Q: What surface of the target does this binder cover?

A: The binder, a nanobody, covers a mostly helical face of urease subunit gamma from Haemophilus influenzae. All structures and outcomes here are computed predictions, not measurements, and real binding may differ.

Q: Here is the target: MHLTSREQEKLMLFLAGELAAKRKARGVKLNYPETIAYIASHLQEAARDGMSVAEVMQYGSTLLTVDDVMEGVAEMVHEVQIEATFPDGTKLVTVHNPIR

And the starting nanobody, numbered sequentially rather than by an antibody scheme: EVQLVESGGGVVQPGGSLRLSCAASGFKFKYYEMSWVRQAPGKGPEWVSYINHDGSRKRYADSVKGRFTISRDNSKNTLYLQMNSLRPEDTALYYCAKPEFSGGDSTYYLSSQGTLVTVSS

The two are predicted to dock like this:
């Protein structure tokens, strides 16, 4: 199997996101990099599953609340952005202020 | 086409239990937060419960806390509401609700059918 550099980065993001998900599941409040990885990895999987740009953006805004993250992290995460491939091309998807 | 089909309603005595199901199709269910809404005869809709995309976060109206449990099975595209210790005031038509994505509004899509729960002695 031969992966491009972008495919390798997406796989590493998936792994970082999975680690964050396991920590969240056992009650650990996420720090800043864990929060970014959690959100971004979930957006990538939704895009890969065929959700539209708008659907991915809305999904991203539902993933975490302030109670899921360490104090101050919600205010530090102004946006999360990914690059994903959709049927009509590769696009940037940005979720603004994703933690509610 | 988005479809939400509720089932599991019926007539039950006070103190009894029912489990409602909502079969979802026409959208990627596992990515959507979901809710239950009920409408009692002659009243407006009342929000009952909420569950996020993976079931890790659940919320309940005060009137049902401790008696109702929301859950989901993303492999079956199905939402559930376990209703215990039912009371006559729980009598209502129960709907599952899907969020609408147009405009980013918190408004929910409801089917027209629902499932009827009647609690009477």
């Amino acid at each position: 199997m031969h992966l491009t550099s972008r495919e390798q980065e997406k796989l590493m993001l998936f792994l970082a996101g999975e680690l964050a998900a396991k920590r969240k599941a056992r009650g650990v409040k996420l720090n800043y990099p864990e929060t970014i990885a959690y959100i971004a990895s979930h957006l990538q999987e939704a895009a890969r599953d065929g959700m539209s740009v708008a659907e991915v953006m809305q999904y991203g805004s539902t993933l975490l609340t302030v109670d899921d993250v360490m104090e101050g992290v919600a205010e530090m995460v102004h946006e999360v952005q990914i690059e994903a491939t959709f049927p009509d091309g590769t696009k940037l998807v940005t979720v603004h202020n994703p933690i509610r | 086409e988005v479809q939400l089909v509720e089932s599991g309603g019926g007539v039950v005595q006070p103190g009894g239990s029912l489990r409602l199901s909502c079969a979802a199709s026409g959208f990627k269910f596992k990515y959507y937060e979901m809710s239950w809404v009920r409408q009692a005869p002659g009243k407006g809709p009342e929000w009952v419960s909420y569950i996020n995309h993976d079931g890790s976060r659940k919320r309940y109206a005060d009137s049902v806390k401790g008696r109702f449990t929301i859950s989901r099975d993303n492999s079956k595209n199905t939402l559930y509401l376990q209703m215990n210790s039912l009371r006559p005031e729980d009598t209502a038509l129960y709907y599952c609700a899907k969020p609408e994505f147009s405009g980013g509004d918190s408004t929910y899509y409801l089917s027209s059918q629902g499932t009827l729960v009647t609690v009477s002695s």

Binder E33 rests against target T62. Does E33->N reduce affinity?

A: Yes, predicted affinity decreases, and no reliable pose emerges. Glutamate's charge or reach may matter. The starting design remains the parent, the best so far, on which each step builds.

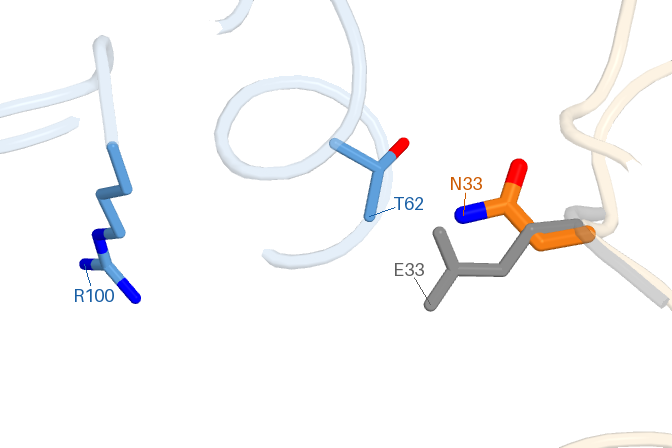
E33->N beside target T62 and R100, with the old side chain gray, the new one orange and target residues blue. Only one of the repeated predictions is pictured each time, with dashes for its possible hydrogen bonds; the text counts only contacts that most of the models share.

Q: Binder G104 has no steady target contact. Would G104->T count as affinity maturation?

A: No, it sharply erodes predicted affinity and leaves the pose uncertain. Contacts don't explain this; perhaps the loop needs glycine's flexibility.

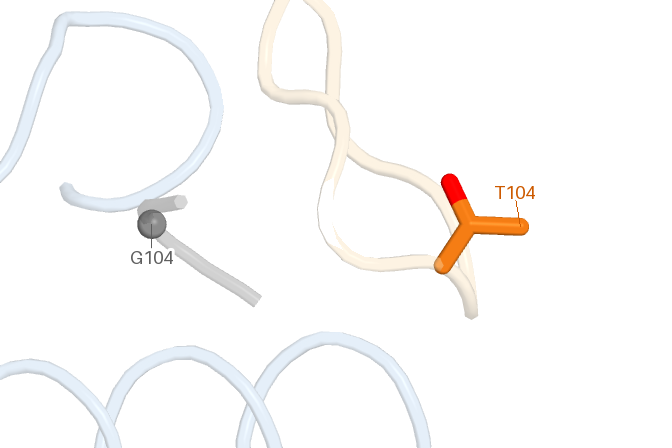
G104->T, with the old binder overlaid on the new pose.

Q: Binder H53 lies against target Y59 and L63. Does H53->M make a weaker binder?

A: Yes, far weaker in the prediction, with no dependable placement. This patch may prefer a flat ring to a flexible chain.

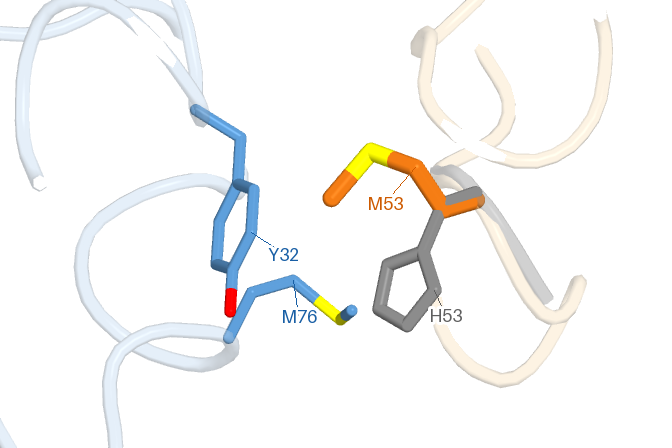
H53->M with target Y32 and M76, the old binder overlaid on the new pose.

Q: Binder Y31 touches target A46, D49, M51 and Y59, and hydrogen-bonds to D49 and the E45 backbone. True or false: Y31->Q with H53->Y binds less well than the parent.

A: True, predicted binding falls steeply and the pose is unresolved. Losing Y31's ring and hydroxyl is a plausible cause, but neither replacement is isolated.

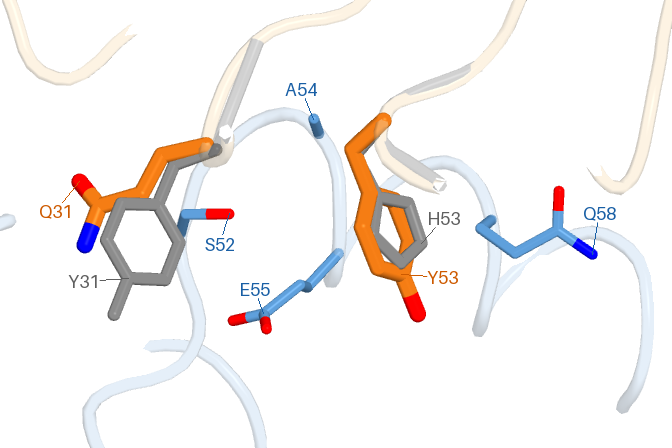
Y31->Q and H53->Y with target S52, A54, E55 and Q58, the old binder overlaid on the new pose.

Q: Consider H53->F, at the target's Y59 and L63 patch, plus E100->D, at a binder position without steady contact. Worth it?

A: Probably, yes. A gain is predicted, and this becomes the parent. F53 covers the same patch, while D100 still has no steady partner. Binder Y32 gains packing against target M51 and binder Y50 a hydrogen bond to target R100, though binder Y31 loses its backbone bond. A nonpolar ring plausibly suits the patch, but D100 may contribute.

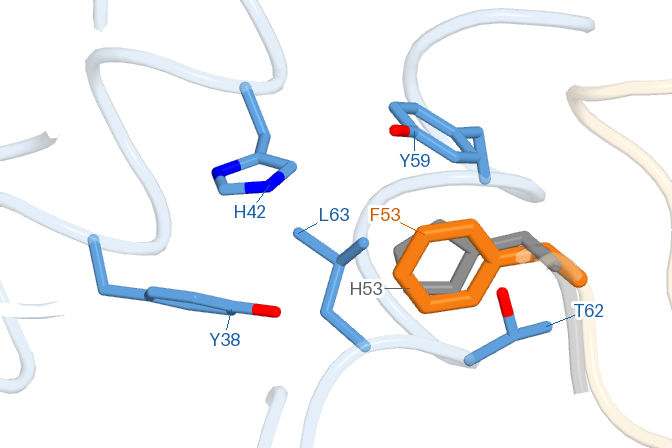
H53->F among target Y38, H42, Y59, T62 and L63.

Q: Neither binder D100 nor S106 steadily touches the target. Do D100->N and S106->T reduce affinity?

A: No, predicted affinity is about steady, and the parent stays. T106 grazes target Q58. Binder E33 and Y50 lose links to target R100, and binder R57 its salt bridge to target D68, suggesting these links are dispensable here.

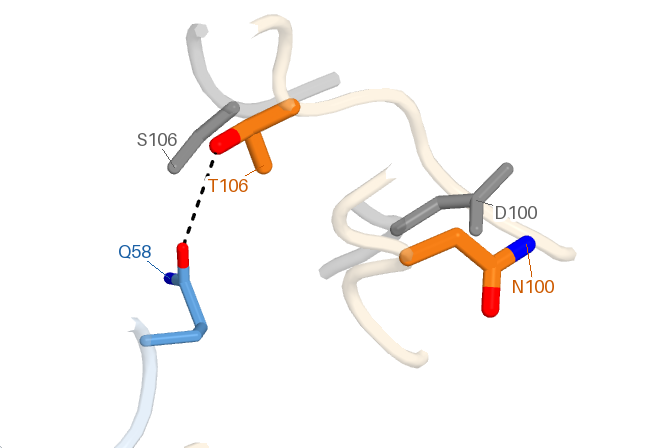
S106->T and D100->N with target Q58.

Q: Binder K30 forms a salt bridge with target D49. Would K30->R mature affinity?

A: Yes, computed affinity rises, and R30 is carried forward. The bridge persists and binder F101 gains contact with target Y59, although binder E33 and Y50 release target R100. Arginine's broad charged group may meet the carboxylate more comfortably.

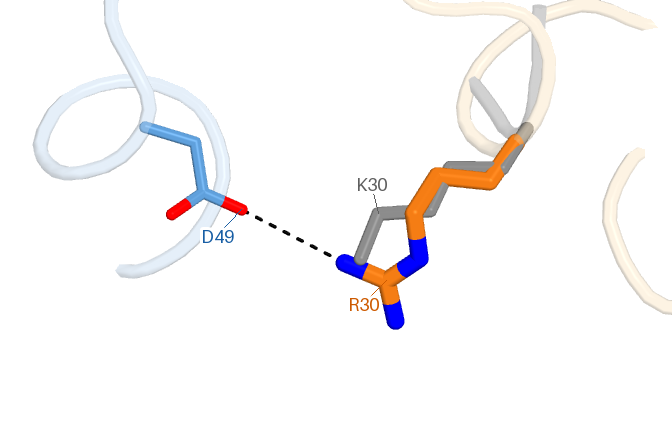
K30->R beside target D49.

Q: Binder K28 touches target M51 and hydrogen-bonds to the D49 backbone. Binder R57 bonds to target T62's backbone, touches T65 and pairs with D68. Do K28->L and R57->T weaken binding?

A: Not weaker; slightly stronger by prediction, so both enter the parent. L28 leans on target D49, while T57 has no steady contact. Binder E33 and Y50 regain target R100, and binder F101 reaches target M51. These gains may offset the lost bonds.

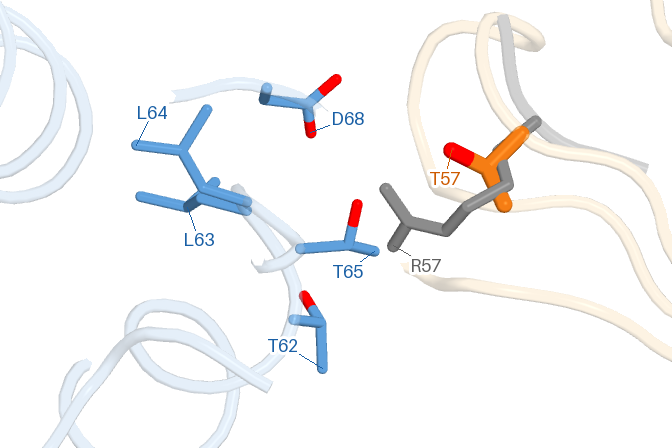
R57->T with target T62, L63, L64, T65 and D68.

Q: Binder Y32 touches target M51 and hydrogen-bonds to E55, while binder F101 spans target M51, E55, Q58, Y59 and T62. True or false: Y32->H with F101->N falls short of the parent.

A: True, it is expected to bind far less well. H32 only brushes M51, N101 keeps just Q58, and binder R30 and Y31 lose their bridge and backbone bond, respectively. Smaller polar side chains probably cannot fill the same space.

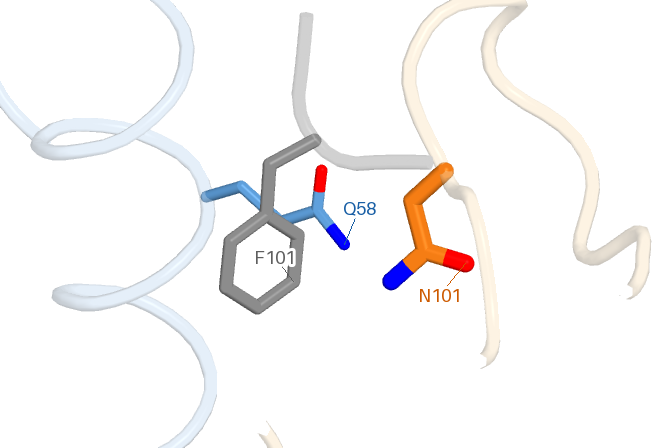
F101->N with target Q58, the old binder overlaid on the new pose.

Q: Binder Y31 and F101 both touch target M51 and Y59. Are Y31->D and F101->K worth making?

A: Probably not; binding is predicted to plunge, with no trustworthy pose. Charges replace two packing rings, and D31 might also repel target D49.

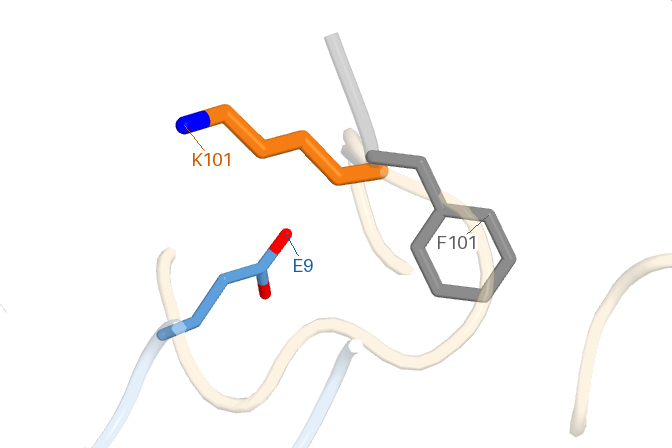
F101->K with target E9, the old binder overlaid on the new pose.

Q: Binder R30 pairs with target D49, and binder E33 with target R100. Do R30->H and E33->Q reduce affinity?

A: Yes, modelled affinity drops greatly, and the binder cannot be placed reliably. Removing the charges behind both salt bridges is a likely reason.

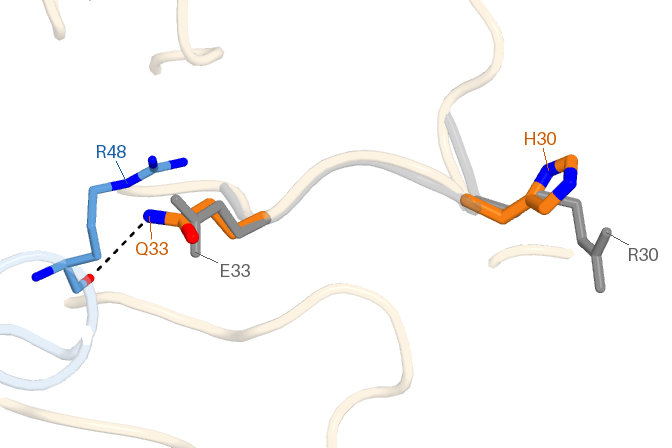
E33->Q and R30->H with target R48, the old binder overlaid on the new pose.

Q: Would E33->Q alone, at the contact with target T62 and R100, be a maturing replacement?

A: No, it severely erodes predicted affinity by itself, again without a settled pose. Glutamine keeps the length but not the charge, so, as with asparagine, the missing carboxylate seems responsible. Its bridge comes and goes in earlier steps, however, so that bond may not be the whole explanation.

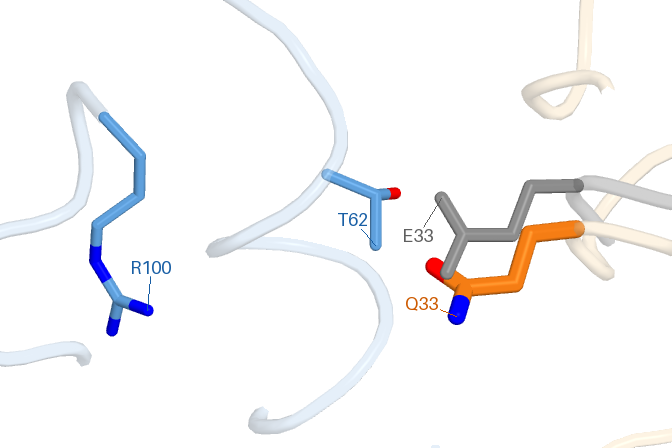
E33->Q beside target T62 and R100.

Q: Take E33->P at that same contact, with F101->Y at the ring spanning target M51 to T62. Is that a weaker binder?

A: Yes, it is predicted to be much weaker. P33 still touches target T62, and Y101 keeps phenylalanine's partners, but target R100 loses both its salt bridge and its bond to binder Y50. Binder L28 shifts from target D49 to M51. Proline removes the charge and may strain the backbone, though Y101's hydroxyl could also cost something.

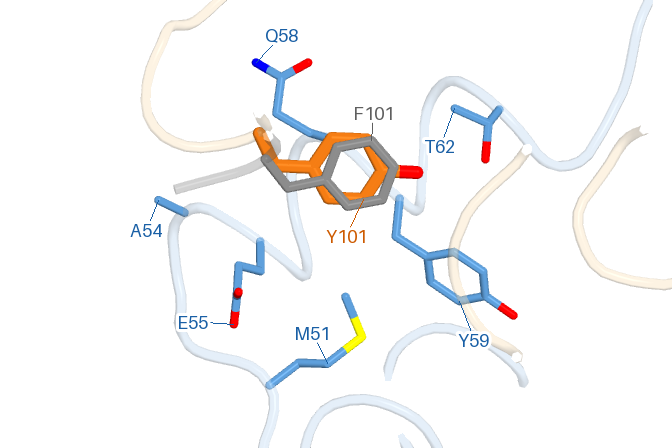
F101->Y among target M51, A54, E55, Q58, Y59 and T62.

Q: Binder Y31 packs and bonds around target D49, and binder F53 touches target H42, Y59 and L63. True or false: Y31->I with F53->H no longer matches the parent.

A: True, computed binding is far poorer and the pose doubtful. The starting design accommodates H53, so suspicion falls on isoleucine, which lacks tyrosine's reach and hydroxyl, but both may contribute.

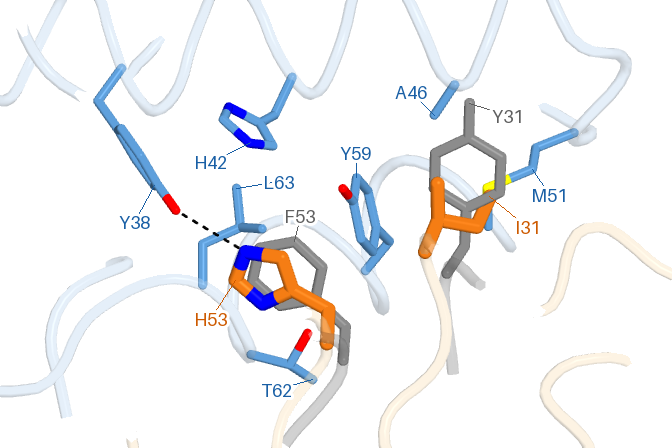
Y31->I and F53->H with target Y38, H42, A46, M51, Y59, T62 and L63.

Q: Binder L28 rests on target D49, and binder F53 on target H42, Y59 and L63. How about L28->W with F53->Y?

A: Probably not worth it; a large fall in binding is predicted, with no convincing pose. Both steps containing Y53 fare badly, hinting that its hydroxyl fits poorly, but neither isolates it, and tryptophan's bulk could interfere.

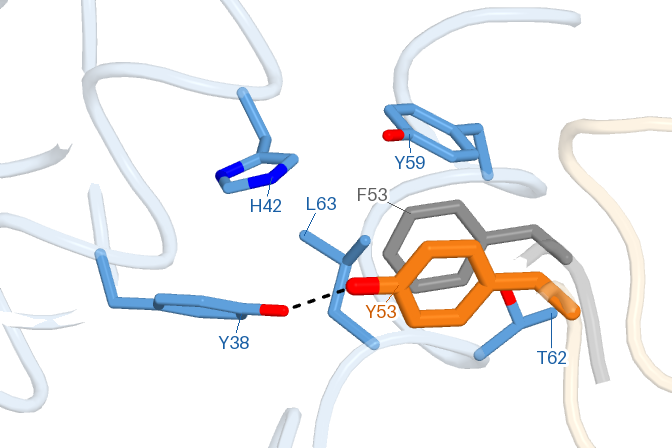
F53->Y among target Y38, H42, Y59, T62 and L63.

Q: Binder G103 has no steady partner on the target. Does G103->K reduce affinity?

A: No, predicted affinity edges upward, and K103 is kept. It skims target Q58, while binder Y32 loses its hydrogen bond to target E55. These contacts don't clearly explain the gain.

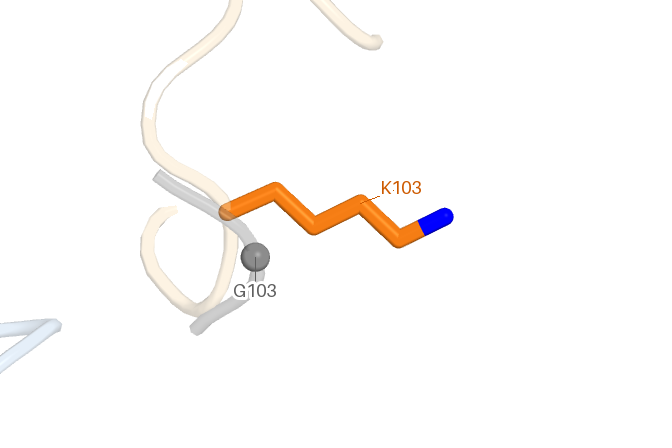
G103->K in close-up.

Q: Which design comes out best overall?

A: The one carrying K28->L, K30->R, H53->F, R57->T, E100->D and G103->K, which has a confidently modelled interface and is predicted to bind far better than the start: EVQLVESGGGVVQPGGSLRLSCAASGFLFRYYEMSWVRQAPGKGPEWVSYINFDGSTKRYADSVKGRFTISRDNSKNTLYLQMNSLRPEDTALYYCAKPDFSKGDSTYYLSSQGTLVTVSS

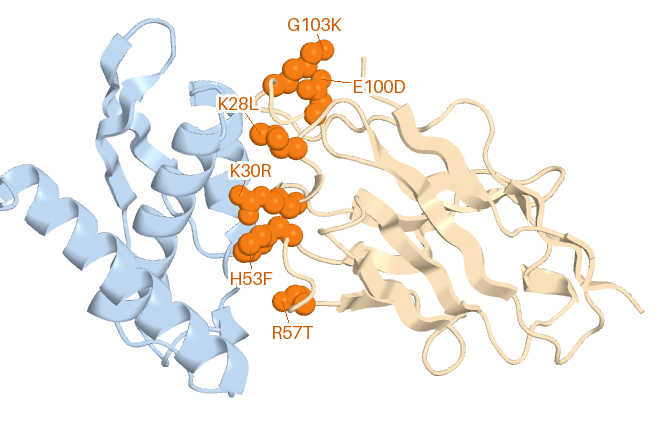
The whole final complex, target pale blue and binder pale orange, with side chains that differ from the start as orange spheres.

Q: What does this target want from a binder?

A: The predictions favor aromatic rings around target Y59. Binder Y31 combines packing with hydrogen bonds to target D49 and the E45 backbone. Binder F53 covers target H42, Y59 and L63, and binder F101 spreads across target M51, E55, Q58, Y59 and T62.

They also favor complementary charges beside those rings: arginine at binder position 30 for target D49, and glutamate at binder position 33 near target R100. Binder Y50 and S56 add hydrogen bonds to target R100 and K24, though no step varies them. Binder positions 28, 57, 100 and 103 appear more accommodating.

They argue against neutralizing binder E33, or placing methionine at binder position 53 or threonine at 104. With less certainty, since those replacements come in pairs, they also discourage tyrosine at binder position 53 and giving up the rings at 31 and 101.